# Reading a Nanobody Interface, One Substitution at a Time

A methionine sits in a strand at the heart of this site, flanked in sequence by an arginine and a glycine. It is uncharged and greasy, but charged residues of both signs surround it. A binder here has to satisfy an oily patch and a set of charges at once.

The target is an antibiotic biosynthesis monooxygenase from an Oscillospiraceae bacterium, and the binder is a nanobody, a single antibody domain that makes most of its contacts through three loops, CDR1, CDR2 and CDR3. Every structure and every outcome below is computed, not measured, and whether any of these designs really binds is unknown.

Target sequence: MSEVKNIHKKGDNIMTPYTIYVIYSCIPGKREAFLQAMADAGIAEKVRAEDGCIFYDYYIPLDNDNDILLLEKWESKEHQQKHCEQPHMALLRSMKPEYVADGRMGEFKLL

Starting nanobody: QVQLQESGGGLVQPGGSLRLSCAASGTSSRLYDAGWYRQAPGKERELVASILFNDSTKYAESVEGRFTISRDNVKNTLYLQMNSLKPEDTAMYYCRDDWWGSWGQGTQVTVSS

Computed backbone of the complex, before any changes:
């Protein structure tokens, strides 16, 4: 019992919080319009109201005029999968071609 | 930004197998979240299988255990292995890039004796 007894025996497959990032690389000059379009459609508000949403927050890089970082945290992978099926996510996908040139996404793992 | 081209459809007898392929190309061709859908004559398009960027998969109950979705991130290609095919699997099969909401043109699968 000398060190902290950090039990890393976690049921990673049972309701493990799930954190992801999304990077939107907007068409030059379109970033603010995309943010406004998402705000007008209430995208973030609707996502934050979904079951299992812990946070869903946008961030702007200080030295990049085109990118938006989105961080999401869900109570589980299953909650995030259901999130992808929501009507407001279908609406968001329909907006992307007008505003977004590229994107990437990945999972965060906390140490 | 992404162009999707399906291939691998055809005519097969009941109990047979087919493997569908969907090649993604264009400036934003990486397949993060993607899926296969199908549409039989006179029916709505329905999800068959989906795969997320973290490789989590989901299947329609009617195909679970018989079909397998997979992805090659180097080739930007999505696959659907279809085993134990039934006449009810006859449909036009479409690849979808869920990131963009883009569809391919479809490939026909016909299961008949």
């Amino acid at each position: 019992m000398s060190e902290v007894k950090n039990i890393h025996k976690k049921g990673d497959n049972i309701m493990t919080p799930y954190t992801i990032y999304v990077i939107y690389s907007c068409i030059p000059g379109k970033r603010e319009a995309f943010l406004q379009a998402m705000a007008d459609a209430g995208i973030a508000e609707k996502v934050r109201a979904e079951d299992g949403c812990i946070f869903y927050d946008y961030y702007i890089p200080l030295d990049n005029d085109n990118d938006i970082l989105l961080l999401e945290k869900w109570e589980s992978k299953e909650h995030q999968q259901k999130h992808c099926e929501q009507p407001h996510m279908a609406l968001l996908r329909s907006m992307k071609p007008e505003y977004v040139a590229d994107g990437r996404m990945g999972e965060f793992k906390l140490l | 930004q992404v162009q999707l081209q399906e291939s691998g459809g055809g005519l097969v007898q009941p109990g047979g197998s087919l493997r569908l392929s969907c090649a993604a190309s264009g400036t934003s061709s990486r397949l993060y979240d993607a899926g296969w859908y199908r549409q039989a004559p006179g029916k709505e398009r329905e999800l068959v299988a989906s795969i997320l960027f973290n490789d989590s998969t989901k299947y329609a109950e009617s195909v679970e255990g018989r079909f397998t979705i997979s992805r090659d991130n180097v080739k930007n290609t999505l696959y659907l292995q279809m085993n134990s095919l039934k006449p009810e699997d006859t449909a036009m099969y479409y690849c979808r890039d869920d990131w963009w909401g883009s569809w391919g043109q479809g490939t026909q699968v016909t299961v008949s004796s």

Residues are numbered sequentially along each chain as shown, so the nanobody numbers do not follow an antibody numbering scheme.

The methionine is the target's M105. In the starting model, the binder's Y32 (CDR1), F53 (CDR2) and W99 (CDR3) all pack against it. F53 also reaches the target's I20, G106 and E107, while W99 covers V22, Y24 and G103 and uses its backbone to hydrogen-bond K96. Around this core, the binder's S28 hydrogen-bonds to A101 and D102, N54 hydrogen-bonds to Y18, and W100 packs on K96 and V100. One feature looks awkward: the binder's R96 lies close to the target's R93, and both are positively charged.

Each mutant below is compared with the working design, meaning the best one so far.

## F53W

Q: F53 is an aromatic residue in CDR2. What happens if it becomes tryptophan, which is also aromatic but larger?

A: The substitution is predicted to weaken binding, so the working design stays as it is. F53 packs on the target's I20, M105, G106 and E107, and the model cannot place W53 with confidence. The likely reason is size: the larger ring system may not fit where phenylalanine does.

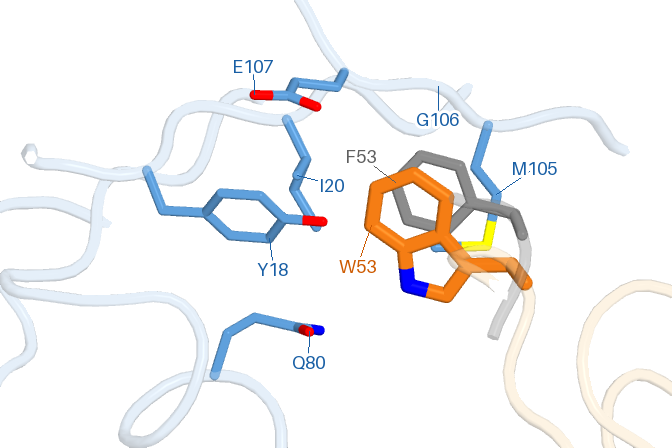
Close-up of F53W, with the old side chain gray, the new one orange and the target's Y18, I20, Q80, M105, G106 and E107 blue. In every panel, a dashed line is a polar contact in that particular model; some don't hold up in repeat predictions, and the text doesn't count them.

## W99T

Q: W99 belongs to CDR3. Can threonine, small and partly polar, take its place?

A: This is computed to be strongly unfavorable, and the substitution is dropped. W99 packs on the target's V22, Y24, G103 and M105, and its backbone hydrogen-bonds to K96. T99 has no reliable position in the model, so none of those contacts can be counted on. Threonine probably offers too little surface to cover such a broad, mostly nonpolar patch.

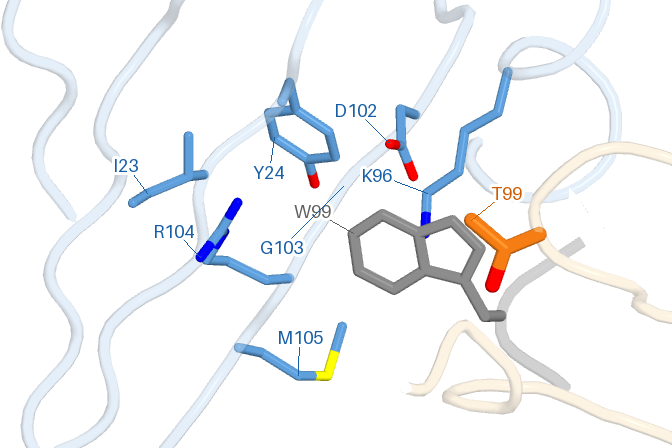
Close-up of W99T with the target's I23, Y24, K96, D102, G103, R104 and M105.

## Y32E and S56D

Q: Two acidic residues arrive together, Y32E in CDR1 and S56D in CDR2. How does the pair fare?

A: Together they are predicted to be tolerated, with binding about the same as before. That is no improvement, so neither is kept. Y32 packs on the target's R104 and M105, whereas E32 hydrogen-bonds to the backbone of M105. At position 56, serine hardly meets the target's K77, and aspartate forms a salt bridge with it. Elsewhere, the binder's R30 gains a salt bridge with D102 and a hydrogen bond to the backbone of G103, while S28 loses its bond to the backbone of A101. Gains and losses may roughly cancel, but the pair cannot show what either substitution does alone.

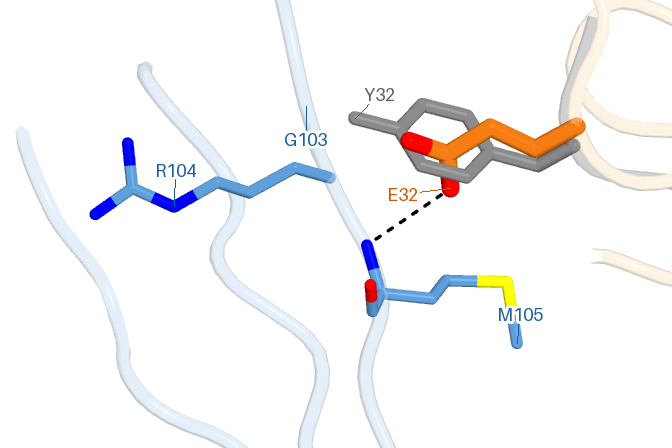
Close-up of Y32E with the target's G103, R104 and M105.

## N54D

Q: N54 is a neutral, polar residue in CDR2. What does a negative charge of nearly the same size do there?

A: Binding is predicted to strengthen, and D54 is carried forward. N54 hydrogen-bonds to the target's Y18; D54 gives that up for a salt bridge with K77. There are costs, since D54 also sits close to the target's E107, another negative charge, and S28 loses its hydrogen bond to the backbone of A101. The attraction between D54 and the positively charged K77 plausibly outweighs both.

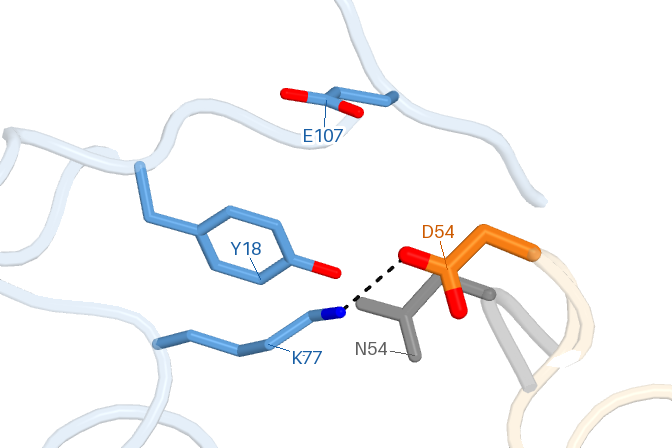
Close-up of N54D with the target's Y18, K77 and E107.

## Y32L and F53N

Q: Two aromatic residues are replaced at once, Y32 by leucine and F53 by asparagine. Does the surface around M105 still hold the binder?

A: The double mutant is predicted to be badly damaging, and the working design keeps both aromatics. Y32 packs on the target's R104 and M105, and F53 on M105, G106 and E107. Neither L32 nor N53 settles into a trustworthy position. Losing two aromatic surfaces together is a reasonable explanation, though the blame cannot be divided between them.

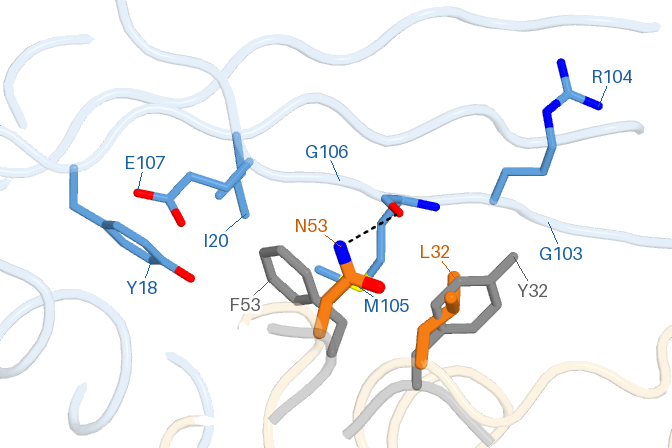
Close-up of F53N and Y32L with the target's Y18, I20, G103, R104, M105, G106 and E107.

## S56W

Q: S56, in CDR2, is small and polar. What if the largest aromatic side chain goes there instead?

A: It is expected to hurt binding, and serine stays. In the working design S56 hydrogen-bonds to the target's K77. W56 instead packs across H8, K77 and Q81, and the backbone of the binder's D98 picks up a hydrogen bond to R93. On paper that is more contact, yet the prediction is worse. One possible reason is that a bulky, uncharged ring is a poor exchange for a polar partner to lysine.

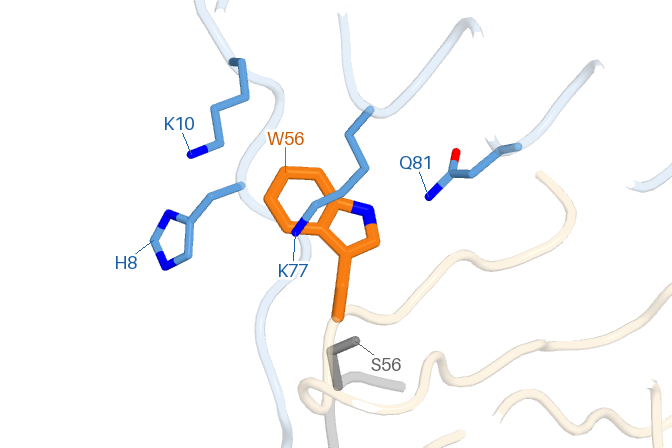
Close-up of S56W with the target's H8, K10, K77 and Q81.

## D54L

Q: D54 now carries a negative charge in CDR2. What if leucine, similar in size but greasy, replaces it?

A: The mutant is predicted to lose a great deal of binding, so D54 remains. D54 holds a salt bridge with the target's K77 despite the nearby E107. L54 packs on Y18, K77 and E107, and S56 loses its hydrogen bond to K77. Leucine removes the repulsion from E107, but it also removes the attraction to K77, which appears to matter more.

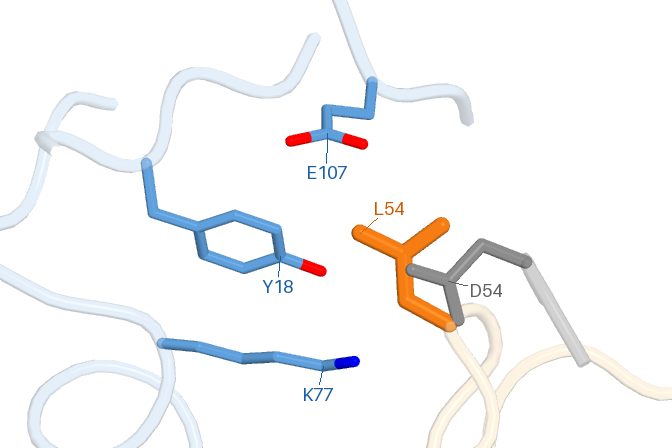
Close-up of D54L with the target's Y18, K77 and E107.

## D33N

Q: D33 is an acidic residue in CDR1. What follows when its charge is removed but its size is kept?

A: The substitution is computed to be highly favorable, and N33 joins the working design. Its own contacts say little about why: both D33 and N33 only graze the target's M105. The visible change is in CDR3, where the binder's D98 now forms a salt bridge with R93 and a hydrogen bond to it through its backbone. The benefit may come through that pairing of opposite charges, but the contacts do not show how position 33 would bring it about.

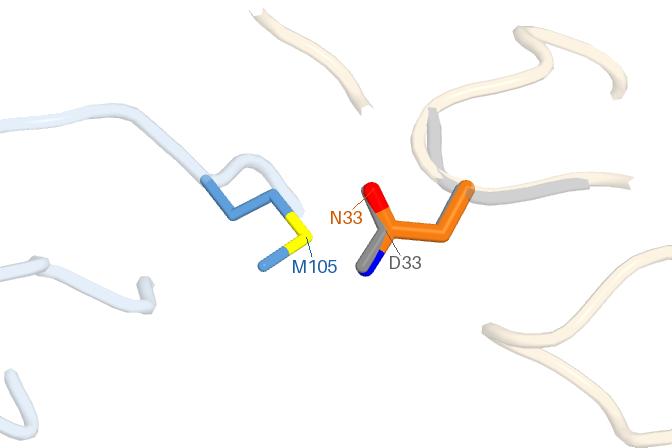
Close-up of D33N with the target's M105.

## D98W

Q: D98 is an acidic residue in CDR3. Could tryptophan do its job through sheer surface?

A: No; the model expects it to hurt binding severely, and D98 stays. The aspartate forms a salt bridge with the target's R93, and its backbone hydrogen-bonds to the same residue. W98 cannot be placed with confidence. Tryptophan has no negative charge to offer an arginine, which fits the size of the predicted loss.

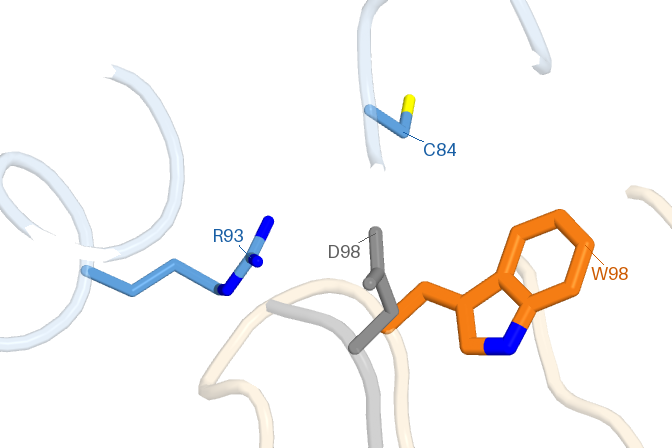
Close-up of D98W with the target's C84 and R93.

## F53L and S56G

Q: Two CDR2 side chains are trimmed together, F53 to leucine and S56 to glycine. Is the smaller pair enough?

A: The pair is predicted to be harmful, so both original residues stay. F53 packs on the target's I20, M105, G106 and E107, and L53 keeps all of these except I20. S56 hydrogen-bonds to K77, while G56 has no lasting contact with the target. D54 gains packing on K77 and W99 gains packing on M105, but this does not rescue the prediction. The loss of aromatic surface and of a polar side chain may both contribute, and this mutant cannot separate them.

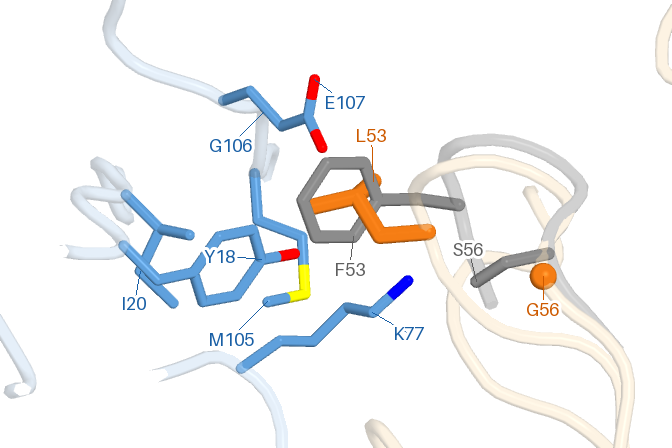
Close-up of F53L and S56G with the target's Y18, I20, K77, M105, G106 and E107.

## Y32E and D98W

Q: Y32E returns, this time alongside D98W in CDR3. How does the combination do?

A: Binding is predicted to weaken greatly, and nothing is carried forward. Y32 packs on the target's R104 and M105, and D98 pairs with R93; neither E32 nor W98 has a dependable position. D98W is already computed to be very unfavorable by itself, so losing the charge pair with R93 may explain much of this result. What Y32E adds remains unclear.

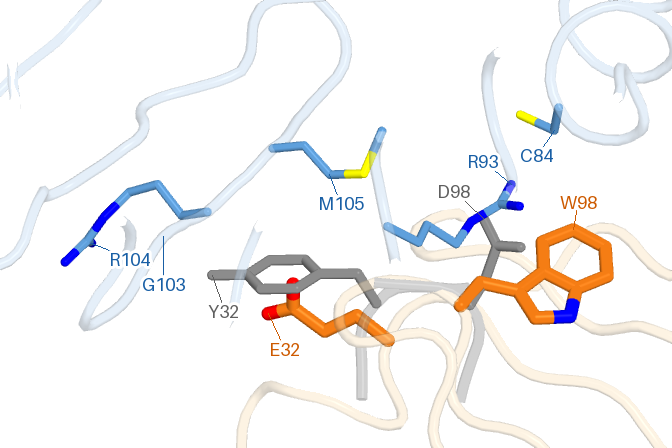
Close-up of Y32E and D98W with the target's C84, R93, G103, R104 and M105.

## N33F and D98E

Q: N33F puts a large aromatic in CDR1, and D98E keeps the charge in CDR3 on a longer side chain. Do they work together?

A: They are computed to be very unfavorable as a pair, and the working design is unchanged. N33 only brushes the target's M105, and F33 packs on it properly. D98, though, has both its salt bridge and its backbone hydrogen bond to R93, while E98 scarcely meets that arginine. S28 also stops packing on D102, and W100 on A101. The extra length of glutamate may spoil the pairing with R93, but N33F could share the blame.

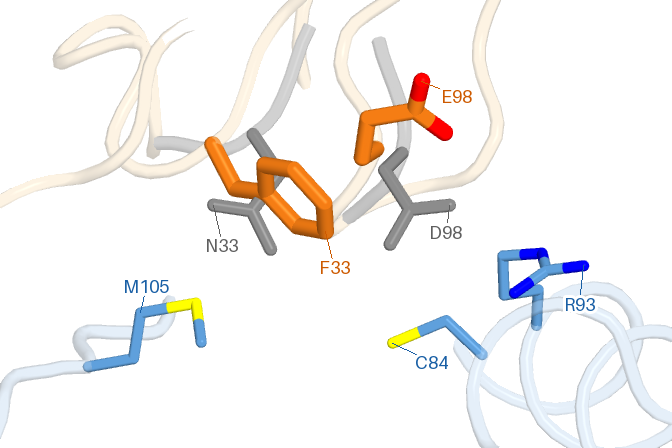
Close-up of D98E and N33F with the target's C84, R93 and M105.

## N33I and G101D

Q: N33I brings a greasy side chain to CDR1, and G101D a negative charge to CDR3. Does the target's surface welcome them?

A: Far from it: the pair is predicted to be severely damaging, and neither is kept. I33 packs on the target's M105, which N33 only skims, and D101 packs on R93, which G101 hardly reaches. Both positions gain contact, and the prediction still falls sharply. These contacts do not explain the loss, nor do they show which substitution causes it.

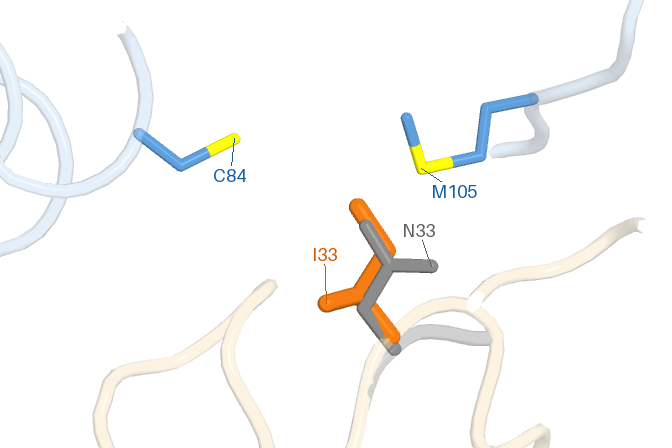
Close-up of N33I with the target's C84 and M105.

## D98S

Q: What if D98 becomes serine, which is small and polar but uncharged?

A: The change is predicted to be highly damaging, and D98 is retained. The aspartate's salt bridge and backbone hydrogen bond to the target's R93 both disappear, leaving S98 with only marginal contact. Polarity without a negative charge is probably not enough opposite an arginine.

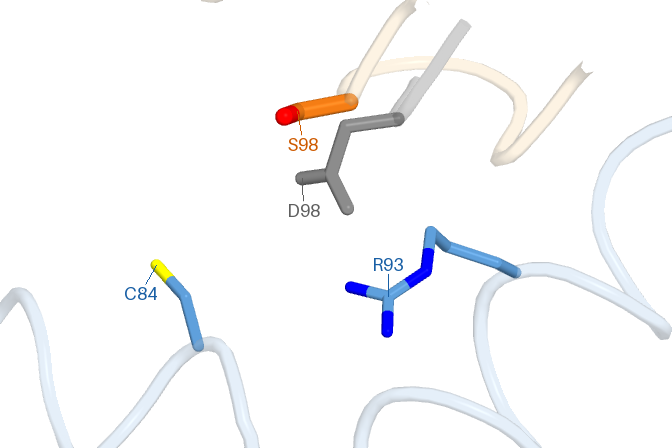
Close-up of D98S with the target's C84 and R93.

## S56D and W99F

Q: S56D returns in CDR2, paired with W99F, which puts a smaller aromatic in CDR3. What does the pair do?

A: It is predicted to be advantageous, and both substitutions enter the working design. S56 hydrogen-bonds to the target's K77, and D56 upgrades this to a salt bridge. W99 packs on V22, Y24 and G103; F99 keeps Y24 and G103, gives up V22, and adds K96 and V100. The backbone hydrogen bond from position 99 to K96 survives. A second negative charge near K77 may help, but the pair does not reveal how much each substitution contributes.

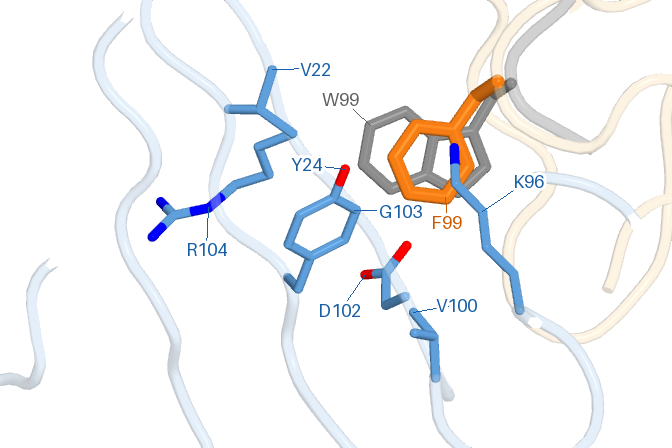
Close-up of W99F with the target's V22, Y24, K96, V100, D102, G103 and R104.

## G101V

Q: G101, in CDR3, has no side chain. Can valine fill the space?

A: The model expects this to hurt badly, so glycine stays. G101 hardly meets the target's R93, whereas V101 packs on it. W100 also gains packing on D102, but D98 loses both its salt bridge and its backbone hydrogen bond to R93. Valine's added bulk may disturb that charge pair, which would cost more than the new packing returns.

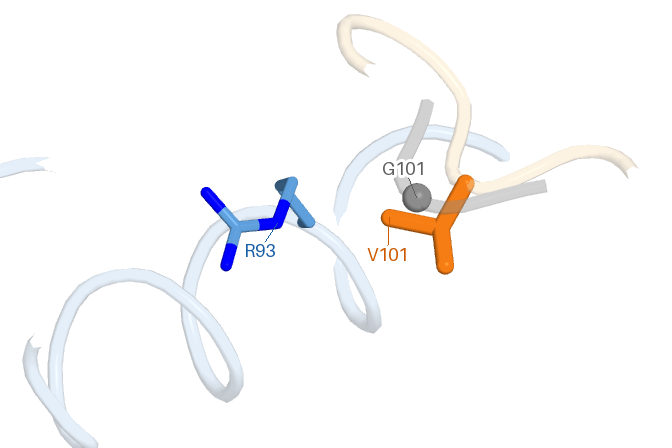
Close-up of G101V with the target's R93.

## D56Y

Q: D56 now sits in CDR2. Would tyrosine, aromatic but still able to hydrogen-bond, serve as well?

A: Tyrosine is predicted to weaken binding, and D56 is kept. The aspartate has a salt bridge with the target's K77, while Y56 only packs on that lysine. Giving up a full negative charge beside a positive one is the likely cost.

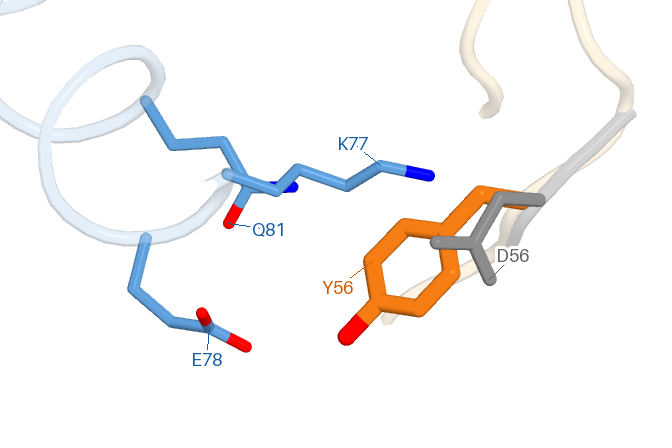
Close-up of D56Y with the target's K77, E78 and Q81.

## The design that remains

The best design carries D33N, N54D, S56D and W99F, and its binding is predicted to be far stronger than that of the starting nanobody. The model is confident in its interface.

Final nanobody: QVQLQESGGGLVQPGGSLRLSCAASGTSSRLYNAGWYRQAPGKERELVASILFDDDTKYAESVEGRFTISRDNVKNTLYLQMNSLKPEDTAMYYCRDDFWGSWGQGTQVTVSS

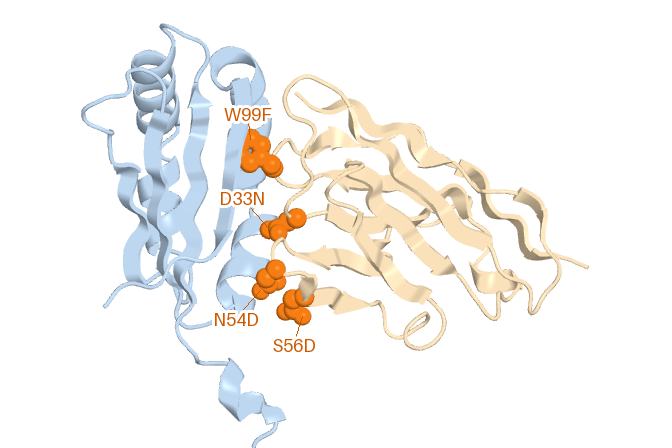
The whole final complex, with the target in pale blue, the binder in pale orange and the side chains that differ from the start as orange spheres.

## What this target wants from a binder

The predictions favor an aromatic core with negative charges placed around it. At position 53, phenylalanine is the best residue tried: tryptophan alone is predicted to be worse, and leucine and asparagine also lose, though each came with another substitution. Position 99 also seems to want an aromatic ring. Threonine fails there, while phenylalanine arrives in a favorable pair and packs on the target's Y24, K96, V100 and G103. Tyrosine remains at 32, but no mutant tests that position alone.

The clearest charge lessons concern the target's K77 and R93. Aspartate at 54 is favored over both asparagine and leucine, even with E107 nearby. Aspartate at 56 is favored over tyrosine, although its advantage over serine is never isolated. At 98, aspartate opposite R93 looks essential: tryptophan and serine are each predicted to be very costly, and glutamate does no better in its pair.

The predictions also warn against filling space for its own sake. Asparagine at 33 is strongly favored over aspartate, while phenylalanine and isoleucine touch M105 more but appear only in failing pairs. Glycine at 101 is best left alone, since valine there coincides with the loss of D98's hold on R93. More contact is not the same as better predicted binding; here, keeping the charge pairs intact appears to count for more.